Engineer: The site centres on a glutamate that sits on a strand among hydrophobic side chains. It belongs to a PepSY domain-containing protein from an unclassified Hyphomicrobium, and the binder is a nanobody, numbered sequentially rather than by an antibody scheme.

The target, possibly one domain of the protein: MHPLFKAFIVAGLAGVLPGPSAADTPSGLADLAGVKGRDGESELLARGYTFHHGAEAKNGKITVWWNGVTQSCVEVLTQDGRYAAITTAPVKECEGDPR

The starting nanobody: QVQLQESGGGLVQAGGSLTLSCAVSGLTDSLDAMGWFRQAPGKEREFVAAINRSDGSTYYTDSVKGRFTISRDNAKNTVFLQMNSLKPEDTAVYYCAAGGYFSPGLALYEQIYNYWGQGTQVTVSS

Backbone model:
């Protein structure tokens, strides 16, 4: 049994501006943070995701992926060849025509 | 080429209000993401607010929720930031930004915004 983790807040971080955190990443994909883009794509495919569409980003790209089993849409920001952010996207991003 | 121009900055007393405008020109048909960022002296530029131009949905950083409102006028290709209940810590250069892809999860990342204005100064005196 894991020790009960009470709401323990580290007060020294109160002024830190929000960025992507592990809490924003789908729990089944947290291990892909920081991986090389080619490796991340192979893992997404292996985990049941299919590519839906992409968009340009500064020094990188955005890729959007659909999992028909879990009915989830996820998006990946790739920067300098590595997965910089993985977040849940609204399902509509995976259901319509590419924008 | 897409160009963004901010206006509406200035000096205001704490508790006051300002409205920032961002006029967008050029090839704007595919620009779904519009946002405001700010940079205080000696600090990193930070996300303030974003709007999805296609459906009007909005997103805010926690420190401005309830005080700031982002809105759009698509007919005029203009995005606004209404700033109420201003505090000295809101003092910064405010930048308008635009990109082709909007997502709530990625809206805070500067890298999704391909175009940036030159910034407008907002100064809130105590």
């Amino acid at each position: 049994m894991h020790p009960l983790f009470k709401a323990f807040i580290v007060a020294g971080l109160a002024g830190v501006l929000p960025g992507p955190s592990a809490a924003d990443t789908p729990s089944g994909l947290a291990d892909l943070a920081g991986v090389k883009g080619r490796d991340g794509e192979s893992e997404l495919l292996a985990r049941g995701y299919t590519f839906h569409h992409g968009a340009e980003a500064k020094n990188g790209k955005i890729t959007v992926w659909w999992n028909g089993v879990t009915q989830s849409c996820v998006e990946v920001l790739t920067q300098d060849g590595r997965y910089a952010a993985i977040t849940t996207a609204p399902v509509k991003e995976c259901e319509g025509d590419p924008r | 080429q897409v160009q963004l121009q901010e206006s509406g900055g200035g000096l205001v007393q704490a508790g006051g209000s300002l409205t920032l405008s961002c006029a967008v020109s050029g090839l704007t048909d595919s620009l779904d993401a519009m946002g405001w960022f700010r940079q205080a002296p000696g600090k990193e530029r930070e996300f303030v607010a974003a709007i999805n131009r296609s459906d009007g949905s909005t997103y805010y950083t926690d420190s401005v929720k309830g005080r700031f409102t982002i809105s759009r006028d698509n007919a005029k290709n203009t995005v606004f930031l209404q700033m109420n209940s201003l505090k000295p810590e809101d003092t910064a250069v405010y930048y308008c930004a635009a990109g082709g892809y909007f997502s709530p999860g990625l809206a805070l990342y500067e890298q999704i915004y391909n175009y940036w204005g030159q910034g407008t100064q907002v100064t809130v005196s105590s």

How do they meet?

Analyst: Every structure and outcome here is computed, and none rests on measurement. That glutamate, the target's E75, takes hydrogen bonds from Y101 and S103 in the binder's CDR3. From the same loop, Y101, L106, Y109 and I112 cover the target's A55, I62, V64, L77 and A85, while P104 rests on P90 and Q111 pairs with the K58 backbone. In CDR2, D55 forms a salt bridge with the target's K92.

Engineer: With that design as the reference, what does L106Y do?

Analyst: Predicted affinity falls sharply. L106 lies against the target's I62, E75 and L77, and with tyrosine there the nanobody cannot be placed reliably. The space probably suits a compact aliphatic group better than a long, rigid ring.

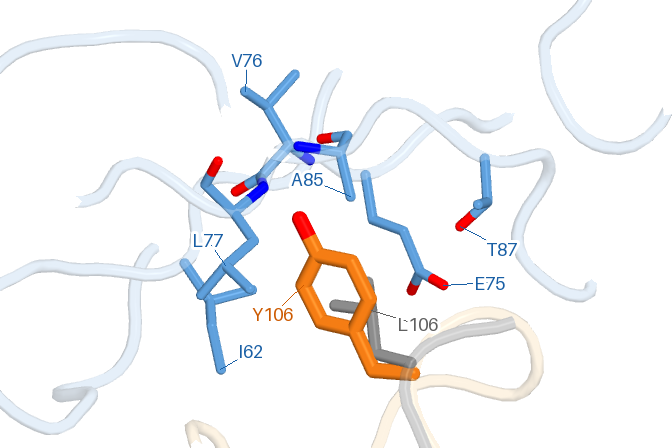
L106Y laid onto the earlier pose near I62, E75 and L77, with the old side chain gray, the new one orange and target residues blue. In every panel, a dashed line is a polar contact in that particular model; only those that persist from model to model count as bonds in the text.

Engineer: What about Y109L, further along CDR3?

Analyst: It scores below the reference. The tyrosine rests on the target's L77 and A85, whereas leucine only grazes them, and the pose shifts. Being hydrophobic seems insufficient here without the ring's reach and flat face.

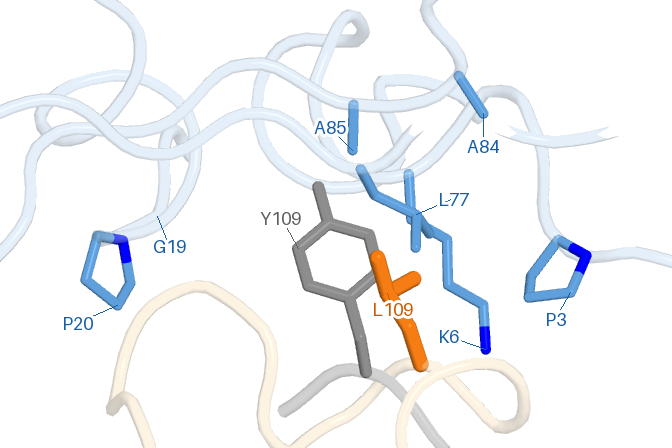
Y109L beside the target's L77, A84 and A85.

Engineer: And Y101F/P104I together?

Analyst: That variant is a much poorer predicted binder, with no dependable pose. Y101 covers the target's A55, I62 and V64, and phenylalanine lacks the hydroxyl that bonds to E75. Isoleucine replaces a proline that touches the target's P90 and may stiffen the loop. Either change could be responsible.

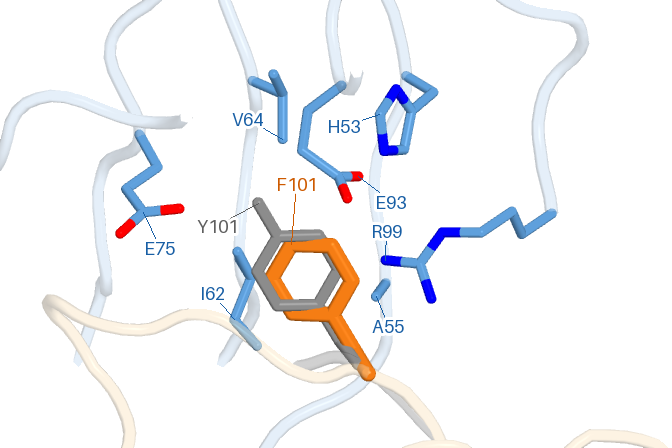
Y101F laid onto the earlier pose among the target's A55, I62, V64 and E75.

Engineer: How does Y101H/F102E fare?

Analyst: It is computed to be unfavorable, and its placement is uncertain. Histidine is shorter and more polar than tyrosine, so it may struggle to cover the hydrophobic patch and reach E75. F102 only brushes the target's E93, but a glutamate there could bring like charges together. The two effects cannot be separated.

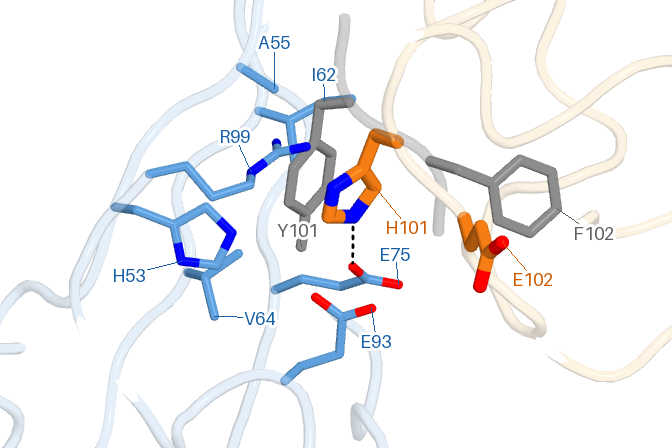
Y101H/F102E with the target's I62, V64, E75 and E93.

Engineer: Suppose the mutations are L108N/Y109L?

Analyst: The variant scores far below the reference and has no clear binding mode. L108 makes only glancing contact with the target's P18 and P20. Still, the drop exceeds that of Y109L alone, so the polar asparagine appears to add a cost, at least alongside that leucine.

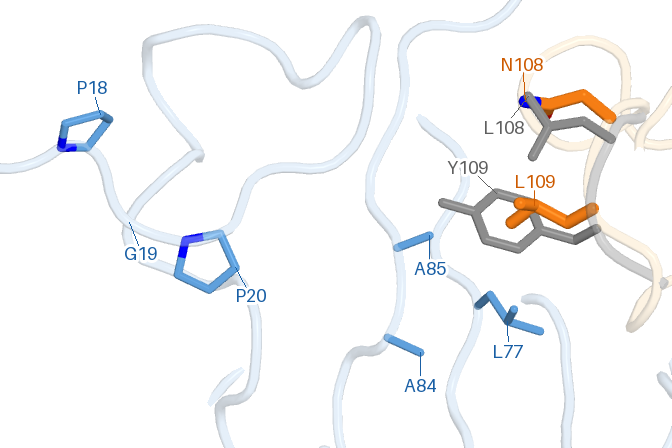
L108N/Y109L near the target's P18, P20, L77 and A85.

Engineer: What happens with Y109E?

Analyst: Predicted affinity falls steeply, and no trustworthy pose emerges. The target's L77 and A85, which the ring covers, offer nothing to a carboxylate. Pressing a charge against them would probably cost it water without supplying a partner.

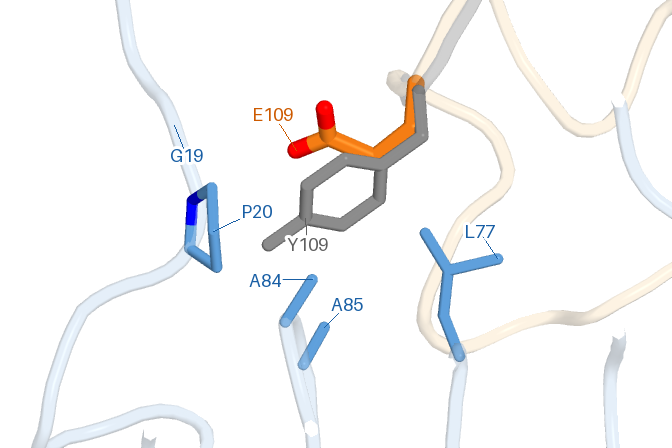
Y109E laid onto the earlier pose beside the target's L77 and A85.

Engineer: What does G105V do in the middle of CDR3?

Analyst: It is computed to be strongly unfavorable. The glycine just skims the target's E75 and T87, and with valine the complex is poorly defined. Valine branches right beside the backbone, which may strain the loop, and it has no polar group to offer these neighbours.

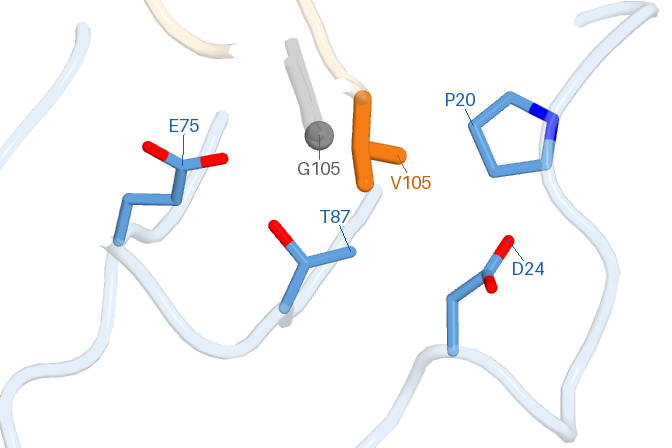
G105V near the target's D24, E75 and T87.

Engineer: And Q111Y?

Analyst: That is a far poorer predicted binder. Q111 makes a backbone hydrogen bond with the target's K58 and lays its side chain on Q79. Tyrosine could in principle keep the backbone bond, yet no convincing pose results, so the ring may be too bulky for this spot.

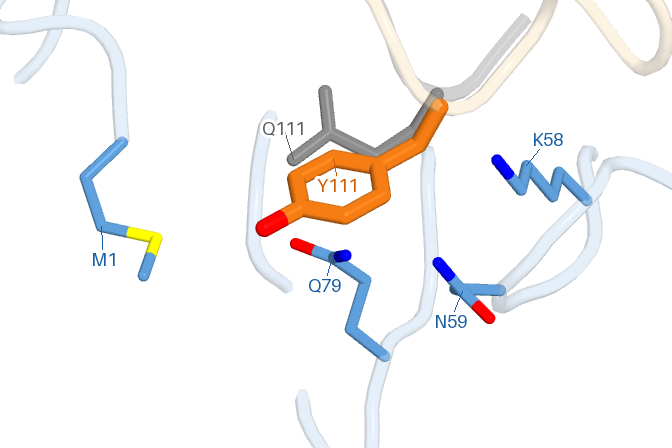
Q111Y with the target's K58, N59 and Q79.

Engineer: How does G105H compare?

Analyst: Predicted affinity rises, and this variant becomes the reference. Histidine lies against the target's D24 and T87, where glycine offered almost no surface. The pose shifts, bringing the binder's L108 onto the target's P20 and taking P104 off P90. Given the valine result, the benefit probably comes from a flat, polar ring and not from added bulk alone.

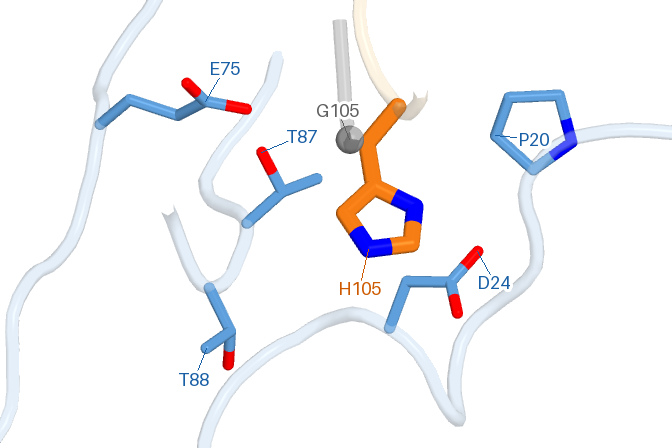
G105H with the target's P20, D24, E75 and T87.

Engineer: With H105 in place, what about Y101S?

Analyst: It scores far below the new reference, with no reliable pose. Y101 now contacts the target's A55, I62, V64, E75 and E93, and still hydrogen-bonds to E75. Serine keeps a hydroxyl, but presumably cannot deliver it that far or cover the hydrophobic surface on the way.

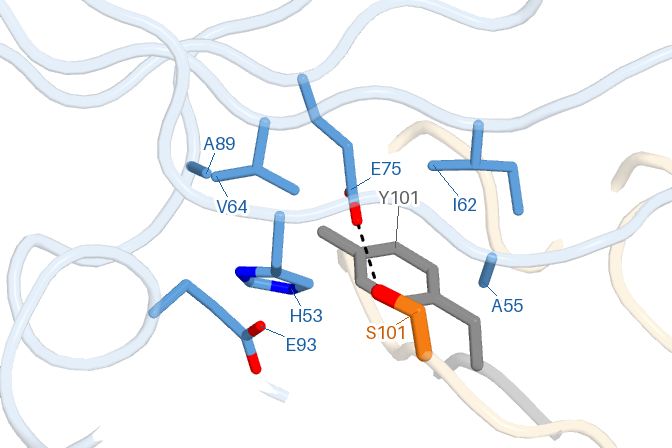
Y101S among the target's A55, I62, V64, E75 and E93.

Engineer: What comes of Y59W/N114R, one in CDR2 and one in CDR3?

Analyst: The pair is computed to be very unfavorable. Neither residue at the binder's position 59 keeps a steady hold on the target. N114 lightly touches the target's E56, A57 and K58, and arginine gains a salt bridge with E56. These contacts do not explain the drop, and neither mutation can be singled out.

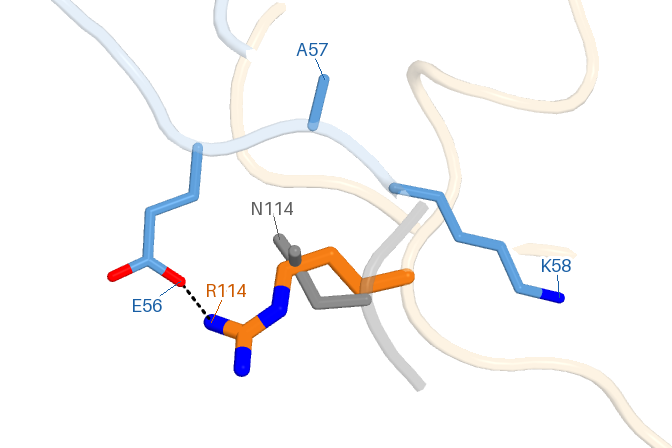
N114R beside the target's E56, A57 and K58.

Engineer: And H105K?

Analyst: It is a poorer predicted binder than the reference. Lysine keeps the contacts with the target's D24 and T87 and adds a salt bridge to D24, but the binder's L108 leaves P20. An exposed charge pair may be worth less than the fit of a rigid ring.

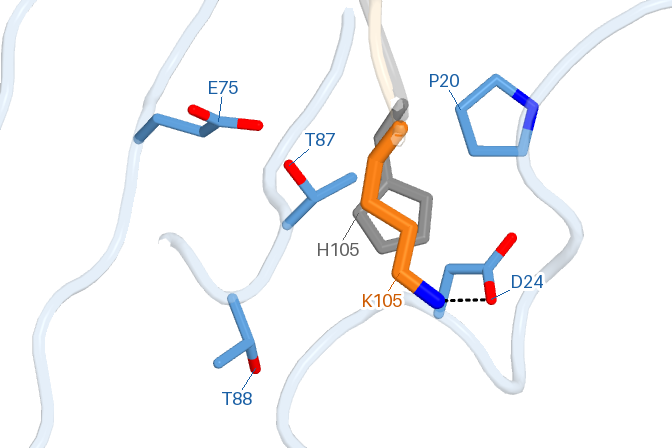
H105K near the target's P20, D24 and T87.

Engineer: What does N114L do?

Analyst: It scores above the reference and is carried forward with H105. Leucine settles onto the target's E56 and A57, which asparagine hardly reached, although the binder's L108 loses its contact with P20. The likely gain is nonpolar packing on the alanine and the carbon stem of the glutamate.

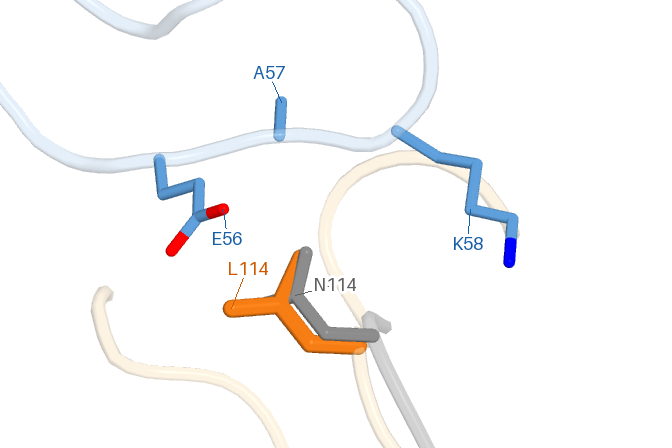
N114L against the target's E56, A57 and K58.

Engineer: From there, how does L114D fare?

Analyst: Predicted affinity falls a long way, and the pose becomes uncertain. Aspartate gives up the hydrophobic surface that leucine lays on the target's E56 and A57. It would also put a negative charge beside E56, so repulsion may add to the loss.

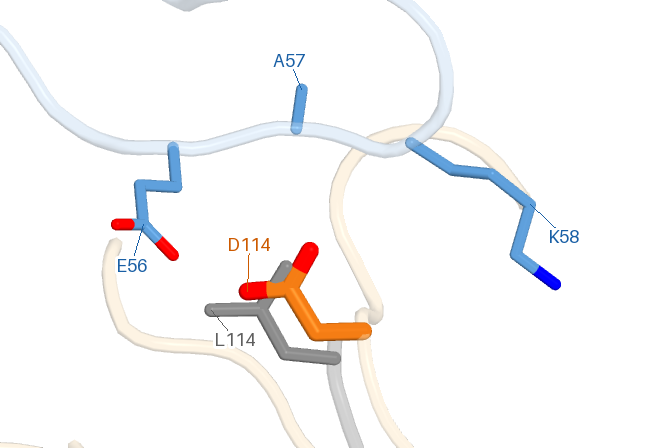
L114D by the target's E56, A57 and K58.

Engineer: What about R53W in CDR2?

Analyst: It scores about level with the reference, which stays as it is. Neither side chain has a lasting contact with the target. The binder's D32 comes close to the target's like-charged E93, with no evident net cost.

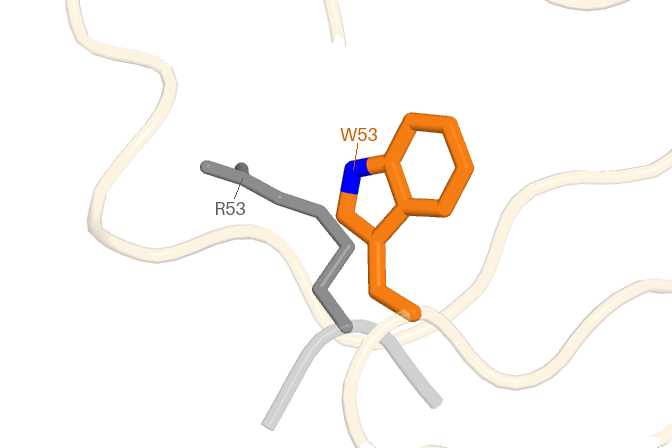
R53W, with no target residue close enough to be drawn.

Engineer: And D55M/Y109R?

Analyst: Together they are computed to be unfavorable. Methionine loses the salt bridge to the target's K92 and only brushes it. Y109 in this reference covers the target's G19, P20, L77 and A85, while arginine merely skims L77, A84 and A85. Both losses are plausible causes, in unknown proportion.

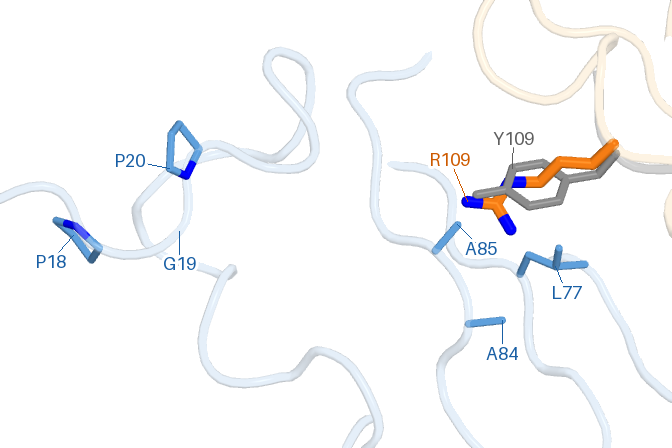
Y109R near the target's G19, P20, L77 and A85.

Engineer: What is the effect of N52S/I112V?

Analyst: This is a better predicted binder, and it becomes the reference. Serine in CDR2 grazes the target's K92 as asparagine did, and valine in CDR3 touches I62 less than isoleucine did. Elsewhere, H105 gains a hydrogen bond to the target's D24, and L106 recovers its packing on I62. The smaller side chains may let the loop seat more closely, but neither can take the credit alone.

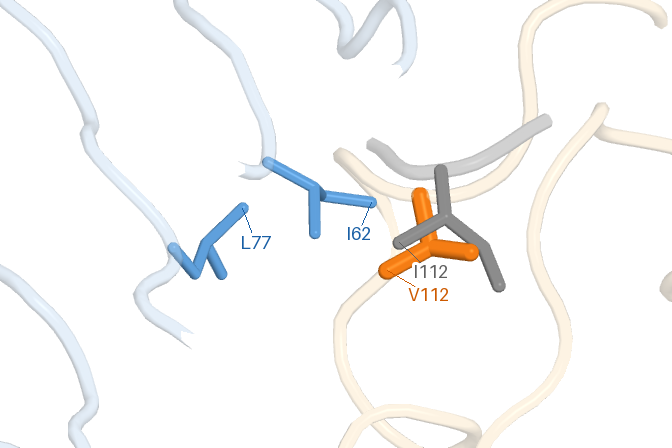
I112V beside the target's I62 and L77.

Engineer: How about S54G?

Analyst: Predicted affinity is essentially unchanged, so the reference keeps its serine. Glycine gives up a hydrogen bond to the target's K92 and makes no steady contact. That bond seems to add little, perhaps because the binder's D55 already pairs with the same lysine.

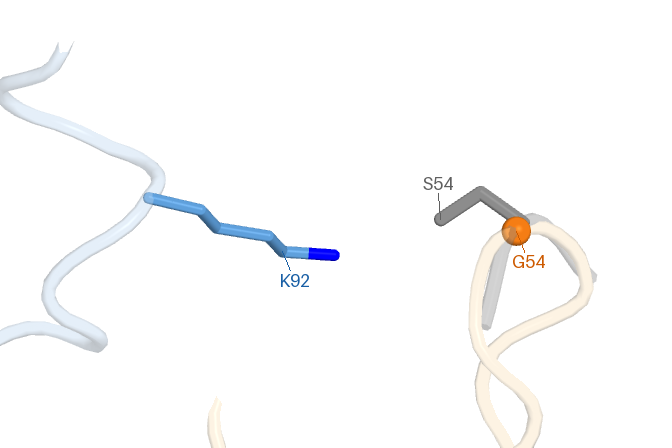
S54G next to the target's K92.

Engineer: And Q111M/L114A?

Analyst: The variant scores below the reference. Methionine keeps the backbone bond to the target's K58 and lies against K58, L77 and Q79, but loses glutamine's hydrogen bond to Q79. Alanine no longer holds E56 and A57. The binder's Y109 gains contact with P20, and V112 with I62, apparently too little to offset one or both losses.

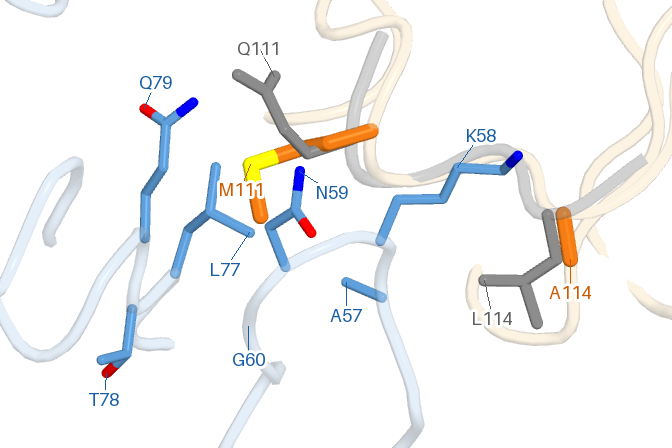
Q111M/L114A with the target's A57, K58, L77 and Q79.

Engineer: Which design comes out best overall?

Analyst: The one carrying N52S/G105H/I112V/N114L. It is a far better predicted binder than the start, and its interface is modelled with confidence.

Its sequence is: QVQLQESGGGLVQAGGSLTLSCAVSGLTDSLDAMGWFRQAPGKEREFVAAISRSDGSTYYTDSVKGRFTISRDNAKNTVFLQMNSLKPEDTAVYYCAAGGYFSPHLALYEQVYLYWGQGTQVTVSS

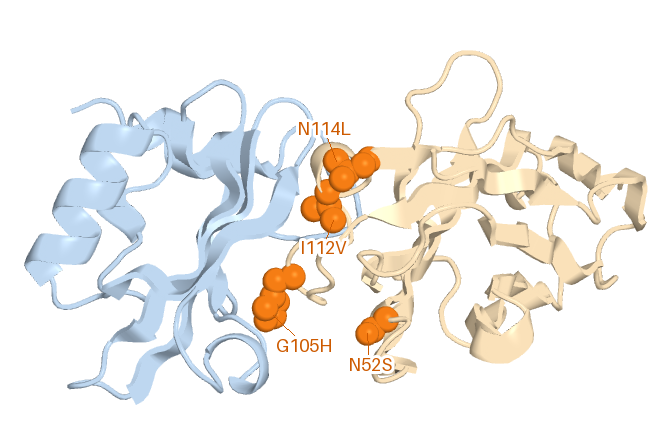
The whole final complex, with the target pale blue, the binder pale orange and the side chains that differ from the start as orange spheres.

Engineer: So what does this target want from a binder?

Analyst: The predictions favor a CDR3 that covers the hydrophobic strands while satisfying the target's E75. That means tyrosine at 101, over A55, I62 and V64, bonding to E75 along with S103. It also means leucine at 106, on I62 and L77, and tyrosine at 109, on L77 and A85.

Around that core, they favor histidine at 105 for the target's D24 and T87, glutamine at 111 for K58 and Q79, and leucine at 114 for E56 and A57. The smaller S52 and V112 help as a pair. In CDR2, D55 pairs with the target's K92, though its worth is never isolated, and positions 53 and 54 each tolerate the one change tried.

The predictions argue against tyrosine at 106 or 111, valine at 105, a small side chain at 101, losing the ring at 109, and acids at 109 or 114. A new salt bridge is no guarantee either, since both variants that gain one score below their reference.